# Editing an antibody Fv against a pyridoxamine 5'-phosphate oxidase family protein

The target was a bacterial protein of the pyridoxamine 5'-phosphate oxidase family.

Target sequence: MTTRKGPWSPDQLERFLADTRVPMRLACNGASGHPVIASLWFLSLEDRLWCATQRSARIVSHLTRDPRCAFEIAEDRPPYHGVRGQGRVRIHDERGEPILRRLIERYLGGSDSDFARWLIARAEGETALSIEPRTLLSWDYRERMEGAA

Starting antibody Fv: VH: EVQLQESGPSLVKPSQTLSLTCSVTGDSITNNFWSWIRKFPGNKLEYMGYINFIGTTFYHPSLKSRISITRDTSKNQYYLQLNSVTTEDTATYYCARAMFDYWGQGTSVTVSS VL: DIVLTQSPATLSVTPGDSVSLSCRASQSVKKLLHWYQQKSHESPRLLIKYAQEIVSGIPSRFSGSGSGTDFTLSINSVETEDFGMYFCQQFFDEDMTFGGGTKLEIK

Backbone model:
Amino acid sequence: MTTRKGPWSPDQLERFLADTRVPMRLACNGASGHPVIASLWFLSLEDRLWCATQRSARIVSHLTRDPRCAFEIAEDRPPYHGVRGQGRVRIHDERGEPILRRLIERYLGGSDSDFARWLIARAEGETALSIEPRTLLSWDYRERMEGAA
Amino acid sequence: EVQLQESGPSLVKPSQTLSLTCSVTGDSITNNFWSWIRKFPGNKLEYMGYINFIGTTFYHPSLKSRISITRDTSKNQYYLQLNSVTTEDTATYYCARAMFDYWGQGTSVTVSS
Amino acid sequence: DIVLTQSPATLSVTPGDSVSLSCRASQSVKKLLHWYQQKSHESPRLLIKYAQEIVSGIPSRFSGSGSGTDFTLSINSVETEDFGMYFCQQFFDEDMTFGGGTKLEIK
């Protein structure tokens, strides 16, 4: 059960997550007890938020030890709007390449660019992270900021 | 057309910090990853590291204790800092885009007392 | 560390000769290897990407081949503008290592 707060309906939230190309900021508990933050491409699928990263990335080891996370997906230019939340991460080694390919399509347009090809060529080392949201808070200052010009 | 231009001092004293700027036009530094490479007087090329499209860095292990790569997305610029330089850091420094299709002209840096 | 060894270190040829330059990796880099030309006082120029793909604008006398650990840059009928340094670079890992280079010079 996901707790939802803020002005957006479930449909508005789903549309924002589908349409935005702003990366997710994902926070987790580091080994020292201090929070750790990483920026990741994301997509919404199967009622979860999905990311891909190299299996060797330090955030994977932190999330293996403690799957609790917080995240934010927000426009960093006026008019400001977005969503933040908390949840739990699951690690899916078998889904790394499929999720990576969907993220490449989403963020790079699926072209045969040399950059996209490099990401795909390294896909054997990729793992997928799925986030089950426990809380989601939207905010939307578009009307207020349009008035402020 | 993508263009990269290095700028910074041509002379740095030993033990100081070398600071270089790469100015990018024709592409956003929030796309791809962006690299620093240097060429030593003996024609040896060394990859120094990158900053990627979401601000994450990689540094070559031989430089990891001394190097910092940062960016300013509002200026479409990224930066190299190399601390505690010695005469062995004398080189031509290049910035380059991701898959190395576009390079800056290079800037010559001499480390000398 | 992935080490790239280029051979020969220097190759002296007459214009019109056909030549092959070798790059050997200490471990497989699949096809994740680029070839560059660098003339005096110029930035490196990407010639061949992904081991075998000629870059737009590069003369067709250049070609690349190989996969895994053994790679070759071939120049069919060397022209006077081809003299200079040639480097290979792996991008299989994030170290992005360059080879030591081959100098192509006029005999």
């Amino acid at each position: 059960m996901t707790t939802r707060k803020g002005p957006w309906s479930p449909d508005q939230l789903e549309r924002f997550l589908a349409d935005t190309r702003v990366p997710m900021r994902l926070a987790c508990n580091g080994a020292s007890g201090h929070p750790v933050i990483a920026s990741l491409w994301f997509l919404s699928l199967e009622d979860r938020l999905w990311c891909a990263t190299q299996r060797s990335a330090r955030i994977v080891s932190h999330l293996t030890r403690d799957p609790r996370c917080a995240f934010e997906i927000a426009e960093d230019r006026p008019p400001y709007h977005g969503v933040r939340g908390q949840g739990r991460v699951r690690i899916h080694d078998e889904r790394g390449e499929p999720i990576l390919r969907r993220l490449i399509e989403r963020y790079l347009g699926g072209s045969d660019s040399d950059f996209a090809r490099w990401l795909i060529a390294r896909a054997e080392g990729e793992t997928a992270l799925s986030i089950e949201p426990r809380t989601l808070l939207s905010w939307d200052y578009r009307e207020r900021m349009e008035g402020a010009a | 057309e993508v263009q990269l231009q290095e700028s910074g001092p041509s002379l740095v004293k030993p033990s100081q910090t070398l600071s270089l700027t790469c100015s990018v036009t024709g592409d956003s530094i929030t796309n791809n990853f962006w690299s620093w490479i240097r060429k030593f007087p003996g024609n040896k090329l060394e990859y120094m590291g990158y900053i990627n499209f979401i601000g994450t860095t990689f540094y070559h292990p031989s430089l990891k204790s001394r190097i910092s790569i940062t960016r300013d997305t509002s200026k479409n610029q990224y930066y190299l800092q190399l601390n505690s330089v010695t005469t062995e850091d004398t080189a031509t420094y290049y910035c380059a885009r991701a898959m190395f299709d576009y390079w800056g002209q290079g800037t010559s840096v001499t480390v000398s007392s | 560390d992935i080490v790239l060894t280029q051979s020969p270190a220097t190759l002296s040829v007459t214009p019109g000769d056909s030549v092959s330059l070798s790059c050997r990796a200490s471990q497989s880099v699949k096809k994740l290897l680029h070839w560059y030309q660098q003339k005096s006082h110029e930035s490196p120029r990407l010639l061949i990407k992904y081991a075998q793909e000629i870059v737009s604008g590069i003369p067709s006398r250049f070609s690349g081949s190989g996969s895994g650990t053994d790679f070759t840059l071939s120049i069919n009928s060397v022209e006077t503008e081809d003299f200079g340094m040639y480097f290979c670079q792996q991008f299989f890992d994030e170290d992005m290592t360059f080879g030591g280079g081959t100098k192509l010079e006029i005999k």

The site centred on a helix carrying Asp114, Phe115, Arg117, Trp118, Ala121, Arg122 and Glu124, with Pro23, Ser39 and Trp41 nearby. Binder residues are labelled VH or VL and numbered sequentially along each chain; unlabelled residues are the target's. Every structure and outcome here came from prediction, and none from the bench. Each variant was built on, and compared with, the best design so far, called the working design.

## VH N32L + VL L32Y

VH Asn32 rested against Phe115, and VL Leu32 against Ala121. With both replaced, the binder was predicted to bind far worse. No reliable pose emerged. Tyrosine may have crowded Ala121, but either edit could have been responsible.

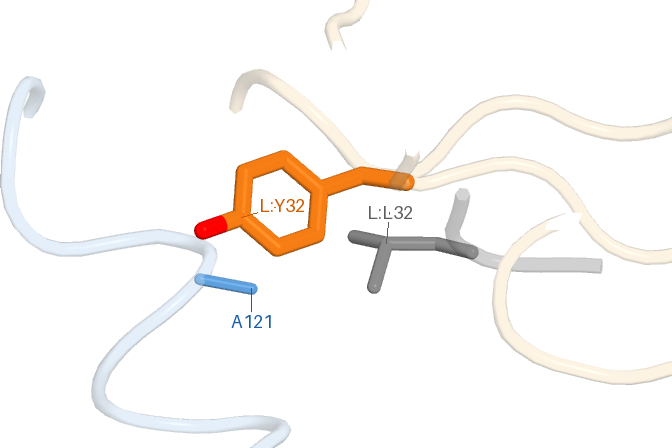
VL L32Y beside Ala121, with the old side chain gray, the new one orange and target residues blue. The close-ups each come from a single predicted structure, whose polar contacts are dashed; some don't hold up in repeat predictions, and the text doesn't count them.

## VH F53Q + VL L32V

VH Phe53 lay against Trp41 and Phe115, while VL Leu32 met Ala121. The variant's modelled affinity was lower. VH Gln53 kept only Phe115, and VL Val32 just grazed Trp118 and Ala121. A polar amide probably suited the aromatic patch poorly.

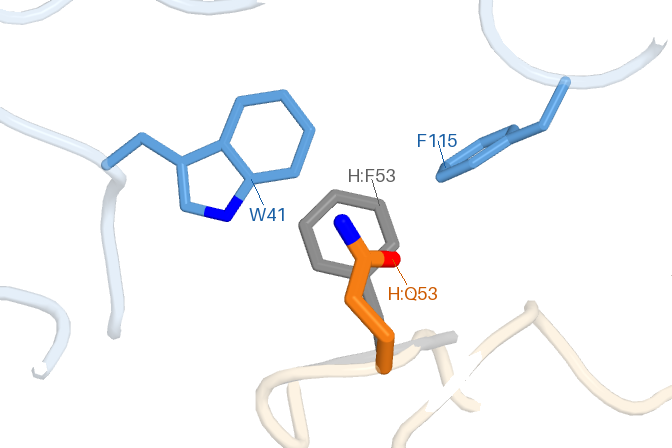
VH F53Q with Trp41 and Phe115.

## VL E53D + VL F91L

VL Glu53 formed a salt bridge with Arg117. VL Phe91 packed against Trp118 and hydrogen-bonded to it through the backbone. This variant was expected to bind about as tightly as the working design, which was retained. All these interactions survived, plausibly because each edit preserved its residue's chemical character.

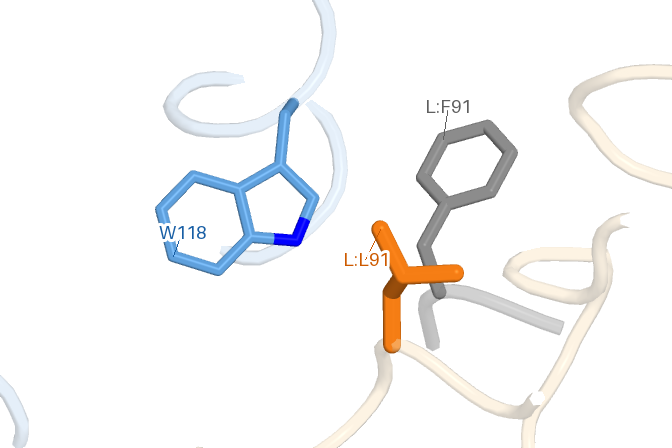
VL F91L next to Trp118.

## VH N32S + VL Y50L + VL F91E

VH Asn32 touched Phe115, and VL Phe91 touched Trp118. VL Tyr50 hydrogen-bonded to the backbone of Asp114 and Trp118 and leaned on Asp114 and Arg117. The computed effect on binding was strongly unfavorable, and the complex could not be placed with confidence. Losing the tyrosine hydroxyl or burying a carboxylate beside Trp118 could each have been costly.

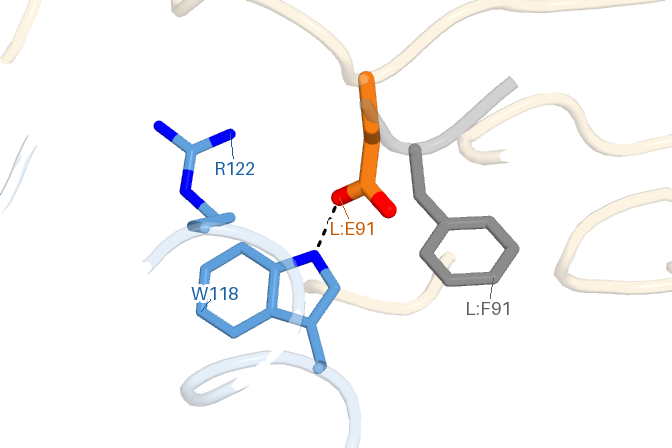
VL F91E with Trp118 and Arg122.

## VH N32D + VH I54V + VL E53F

VH Asn32 contacted Phe115, VH Ile54 covered Pro23 and Ser39, and VL Glu53 paired with Arg117. The predicted outcome was a large loss. Without a trustworthy pose the cause stayed open, although phenylalanine could not have kept the salt bridge.

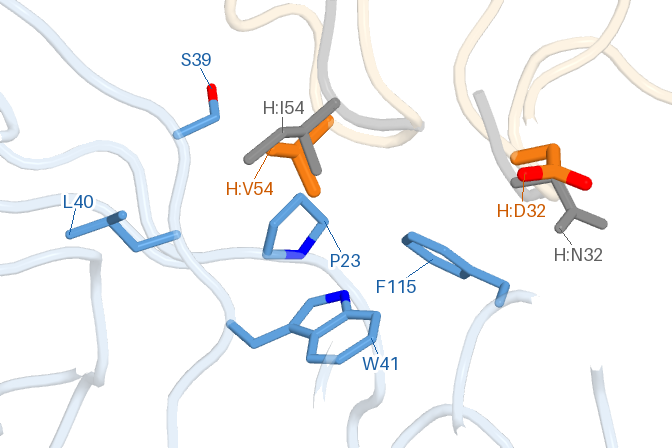
VH I54V and VH N32D with Pro23, Ser39, Leu40, Trp41 and Phe115.

## VH N32E + VH T56N

VH Asn32 sat against Phe115, while VH Thr56 had no lasting target contact. With these edits the binder was predicted to bind better, and it became the working design. VH Glu32 still met Phe115, VH Asn56 packed against Ser39 and hydrogen-bonded to its backbone, and VH Ile54 gained Leu40. The new bond may have secured CDR-H2 to the target's strand.

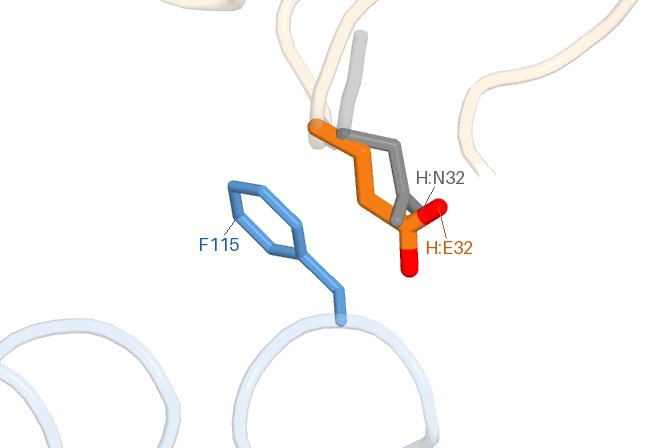
VH N32E beside Phe115.

## VH F33W + VL F92L

VH Phe33 packed against Phe115 and Trp118, and VL Phe92 made a backbone hydrogen bond with Arg122. Computed affinity fell. VH Trp33 kept both partners, but VL Leu92 lacked the hydrogen bond, VH Glu32 left Phe115 and VH Ile54 left Leu40. The larger indole may have pushed its neighbours away.

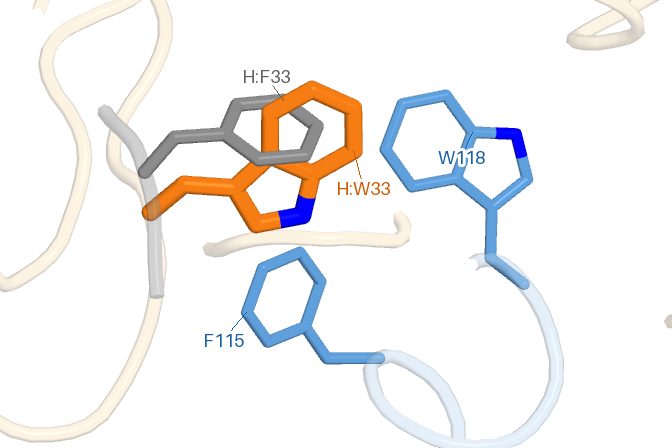
VH F33W with Phe115 and Trp118.

## VH N52E + VH F53V + VL V55Q

VH Phe53 touched Trp41 and Phe115; neither VH Asn52 nor VL Val55 steadily touched the target. The variant was modelled as binding more tightly, and all its edits were carried forward.

VH Glu52 reached Phe115, and VH Val53 met Trp41, Leu108 and Phe115, while VL Gln55 stayed out of contact. VH Glu32 traded Phe115 for Ser113 and a hydrogen bond to the Asp114 backbone, although VH Ile54 lost Ser39 and Leu40. The compact valine may have let the loops settle differently.

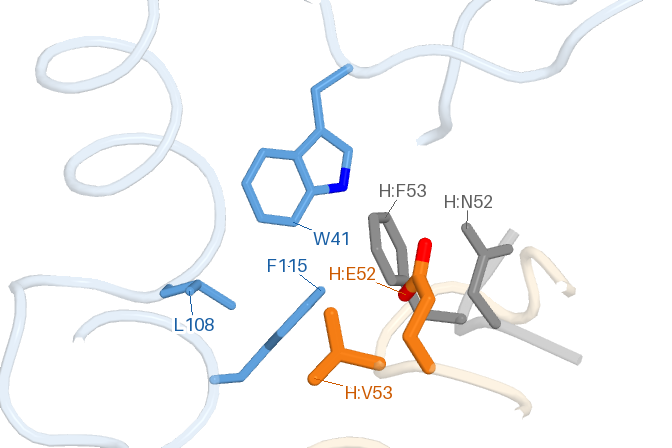
VH F53V and VH N52E with Trp41, Leu108 and Phe115.

## VL Y50N + VL E53L + VL D93I

VL Tyr50 packed against Arg117, VL Glu53 paired with its charge, and VL Asp93 brushed Arg122. The predicted effect on binding was unfavorable. VL Asn50 and VL Leu53 held no stable contact, and VL Ile93 remained marginal. Releasing Arg117 probably outweighed the salt bridge that VL Lys49 gained with Asp114.

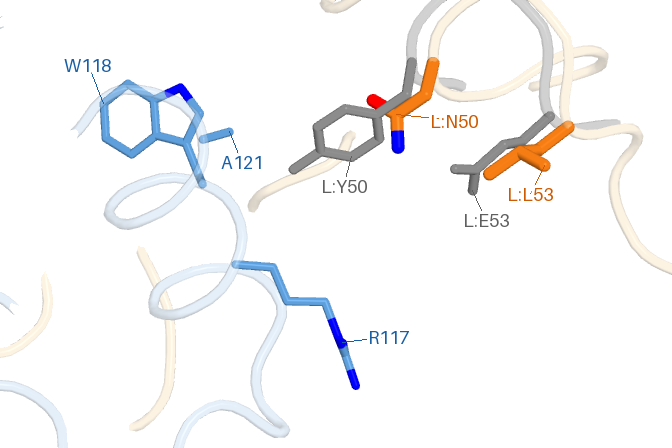
VL Y50N and VL E53L with Arg117, Trp118 and Ala121.

## VH E52T + VH V53A + VH I54V

VH Glu52 met Phe115, VH Val53 met Trp41, Leu108 and Phe115, and VH Ile54 met Pro23 and Trp41. The modelled result was a loss in binding. VH Thr52 and VH Ala53 fell out of contact, while VH Val54 touched Pro23 and Ser39, with a backbone hydrogen bond to the latter. The shortened side chains apparently left the hydrophobic patch poorly covered.

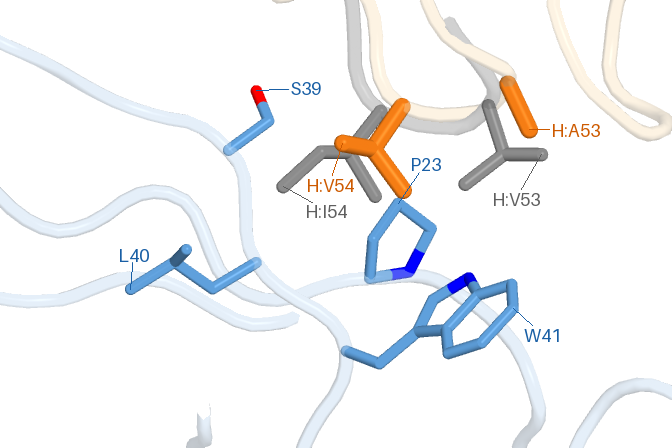
VH I54V and VH V53A with Pro23, Ser39, Leu40 and Trp41, the old binder laid onto the new pose.

## VH F33L + VL F91S + VL E94D

VH Phe33 contacted Phe115 and Trp118. VL Phe91 and VL Glu94 both packed against Trp118, the former adding a backbone hydrogen bond and the latter a salt bridge to Arg122. The edited binder was expected to bind better and became the working design.

VH Leu33 kept both aromatic partners, VL Ser91 the hydrogen bond and VL Asp94 the salt bridge. VH Ile54 regained Ser39 and Leu40, and VL Leu32 reached Arg122, though some packing was lost elsewhere. Less bulk around Trp118 may have improved the fit, but no edit was tested alone.

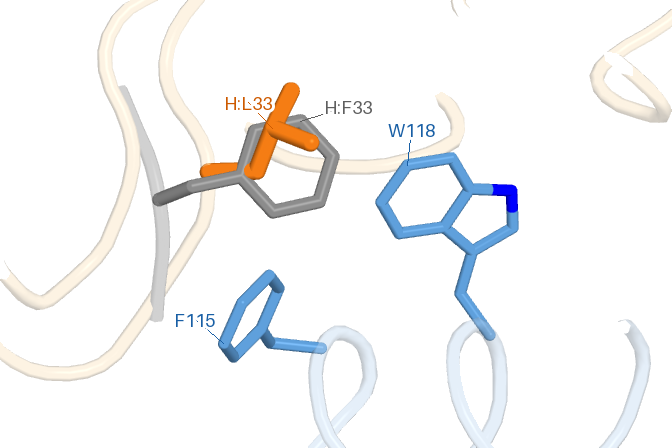
VH F33L with Phe115 and Trp118.

## VH M99P + VL F92Y + VL D95V

VH Met99 lay on Trp118, VL Phe92 shared a backbone hydrogen bond with Arg122, and VL Asp95 had no regular partner. Predicted affinity was lower. VH Pro99 touched Asp114 instead of Trp118, while the VL edits left their own contacts unchanged. Proline probably lacked methionine's reach and flexibility.

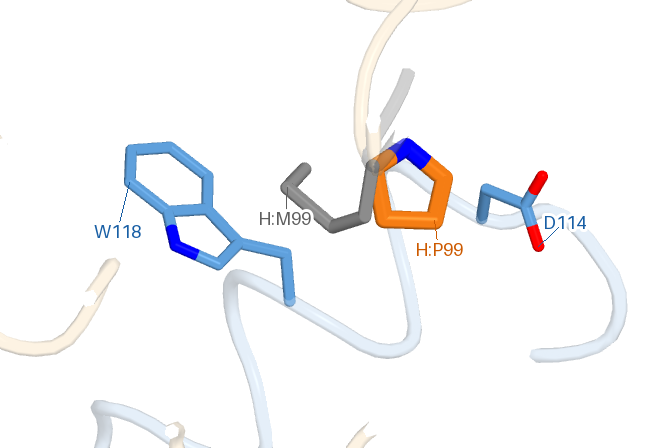
VH M99P with Asp114 and Trp118.

## VH I54W + VL K49L + VL D94M

VH Ile54 nestled among Pro23, Ser39, Leu40 and Trp41. VL Lys49 and VL Asp94 formed salt bridges with Asp114 and Arg122, respectively. The variant was computed to bind far less tightly.

VH Trp54 shifted to Arg21 and Tyr107, and VH Asn56 lost its bond to Ser39. VL Leu49 only skimmed Arg117, while VL Met94 packed against Trp118 and Arg122. The new contacts apparently could not replace the salt bridges and the hold on the strand.

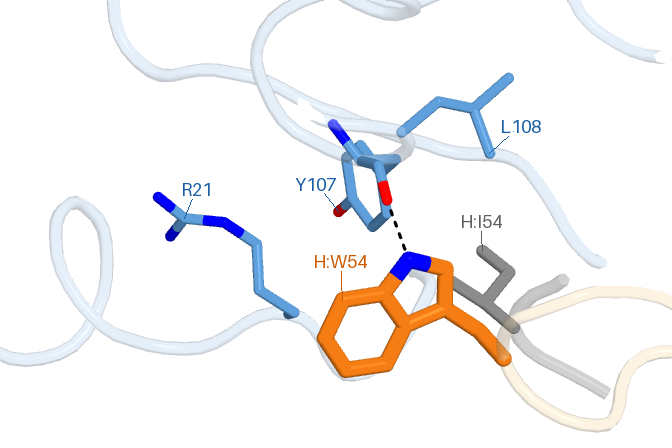
VH I54W with Arg21, Tyr107 and Leu108, the old binder laid onto the new pose.

## VH I54Y + VH M99R + VL Y50I

VH Ile54 touched Pro23, Ser39, Leu40 and Trp41, VH Met99 touched Trp118, and VL Tyr50 touched Arg117 and Ala121. The modelled effect on binding was severely unfavorable, with no dependable pose. Like tryptophan, tyrosine may have been too large at VH 54, though the other edits also disturbed established contacts.

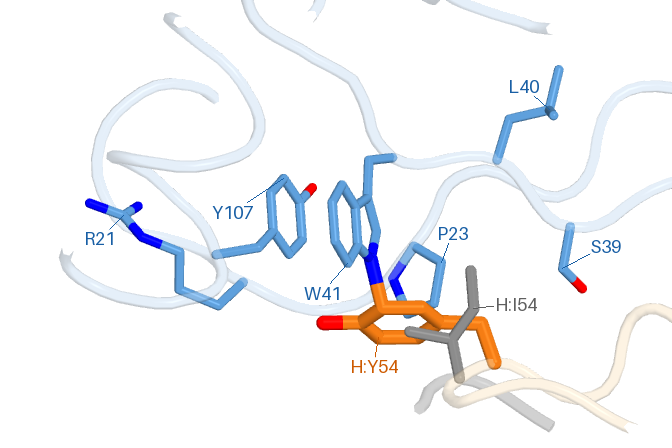
VH I54Y with Arg21, Pro23, Ser39, Leu40, Trp41 and Tyr107.

## VL L32V + VL S91A + VL F92L

VL Leu32 packed against Ala121 and Arg122, while VL Ser91 and VL Phe92 made backbone hydrogen bonds with Trp118 and Arg122, respectively. The predicted outcome was a wash, so the working design stood.

Both bonds persisted, consistent with their depending little on the side chains. VL Val32 kept only Ala121, but VL Leu92 now packed against Arg122. This tolerance hinted that VH F53Q and VH F33W had driven the earlier losses shared with VL L32V and VL F92L, although the backgrounds differed.

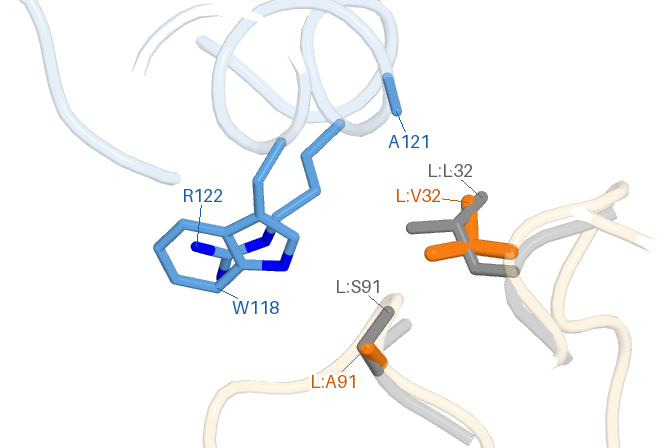
VL L32V and VL S91A with Trp118, Ala121 and Arg122.

## The resulting design

The best design carried VH N32E + F33L + N52E + F53V + T56N and VL V55Q + F91S + E94D. It had a confidently modelled interface and was predicted to bind far better than the start.

Final sequence: VH: EVQLQESGPSLVKPSQTLSLTCSVTGDSITNELWSWIRKFPGNKLEYMGYIEVIGNTFYHPSLKSRISITRDTSKNQYYLQLNSVTTEDTATYYCARAMFDYWGQGTSVTVSS VL: DIVLTQSPATLSVTPGDSVSLSCRASQSVKKLLHWYQQKSHESPRLLIKYAQEIQSGIPSRFSGSGSGTDFTLSINSVETEDFGMYFCQQSFDDDMTFGGGTKLEIK

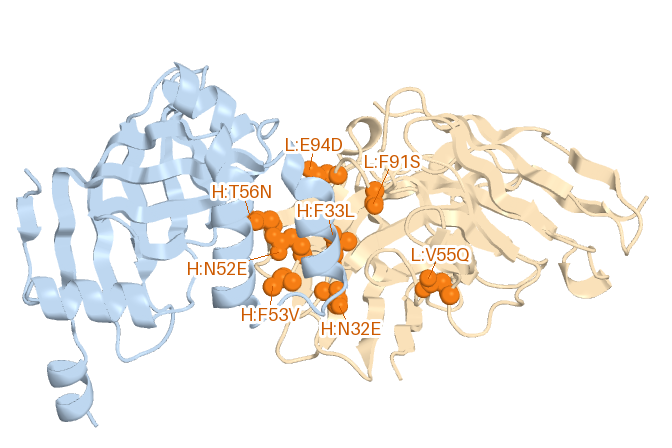
The final complex, target pale blue and binder pale orange, with side chains that differ from the start as orange spheres.

## What the predictions favored

Because edits came in groups, each preference is an inference. Around Phe115 and Trp118, the predictions favored moderately sized hydrophobic side chains: leucine at VH 33, valine at VH 53, and methionine at VH 99 and VL 96. Glutamates at VH 32 and VH 52 supplied backbone hydrogen bonds and packing, respectively. Near Ser39, isoleucine at VH 54 and asparagine at VH 56 held the strand.

The helix's charges were best met by opposites: VL Lys49 and VH Arg97 for Asp114, an acid at VL 53 for Arg117, VL Asp94 for Arg122, and VL Lys30 for Glu124. VL Tyr50 covered Arg117 and Ala121, and every variant replacing it fared worse. Small neutral residues sufficed at VL 91.

The predictions argued against large rings at VH 54, tryptophan at VH 33, glutamine or alanine at VH 53, proline or arginine at VH 99, and trading salt bridges for hydrophobic side chains.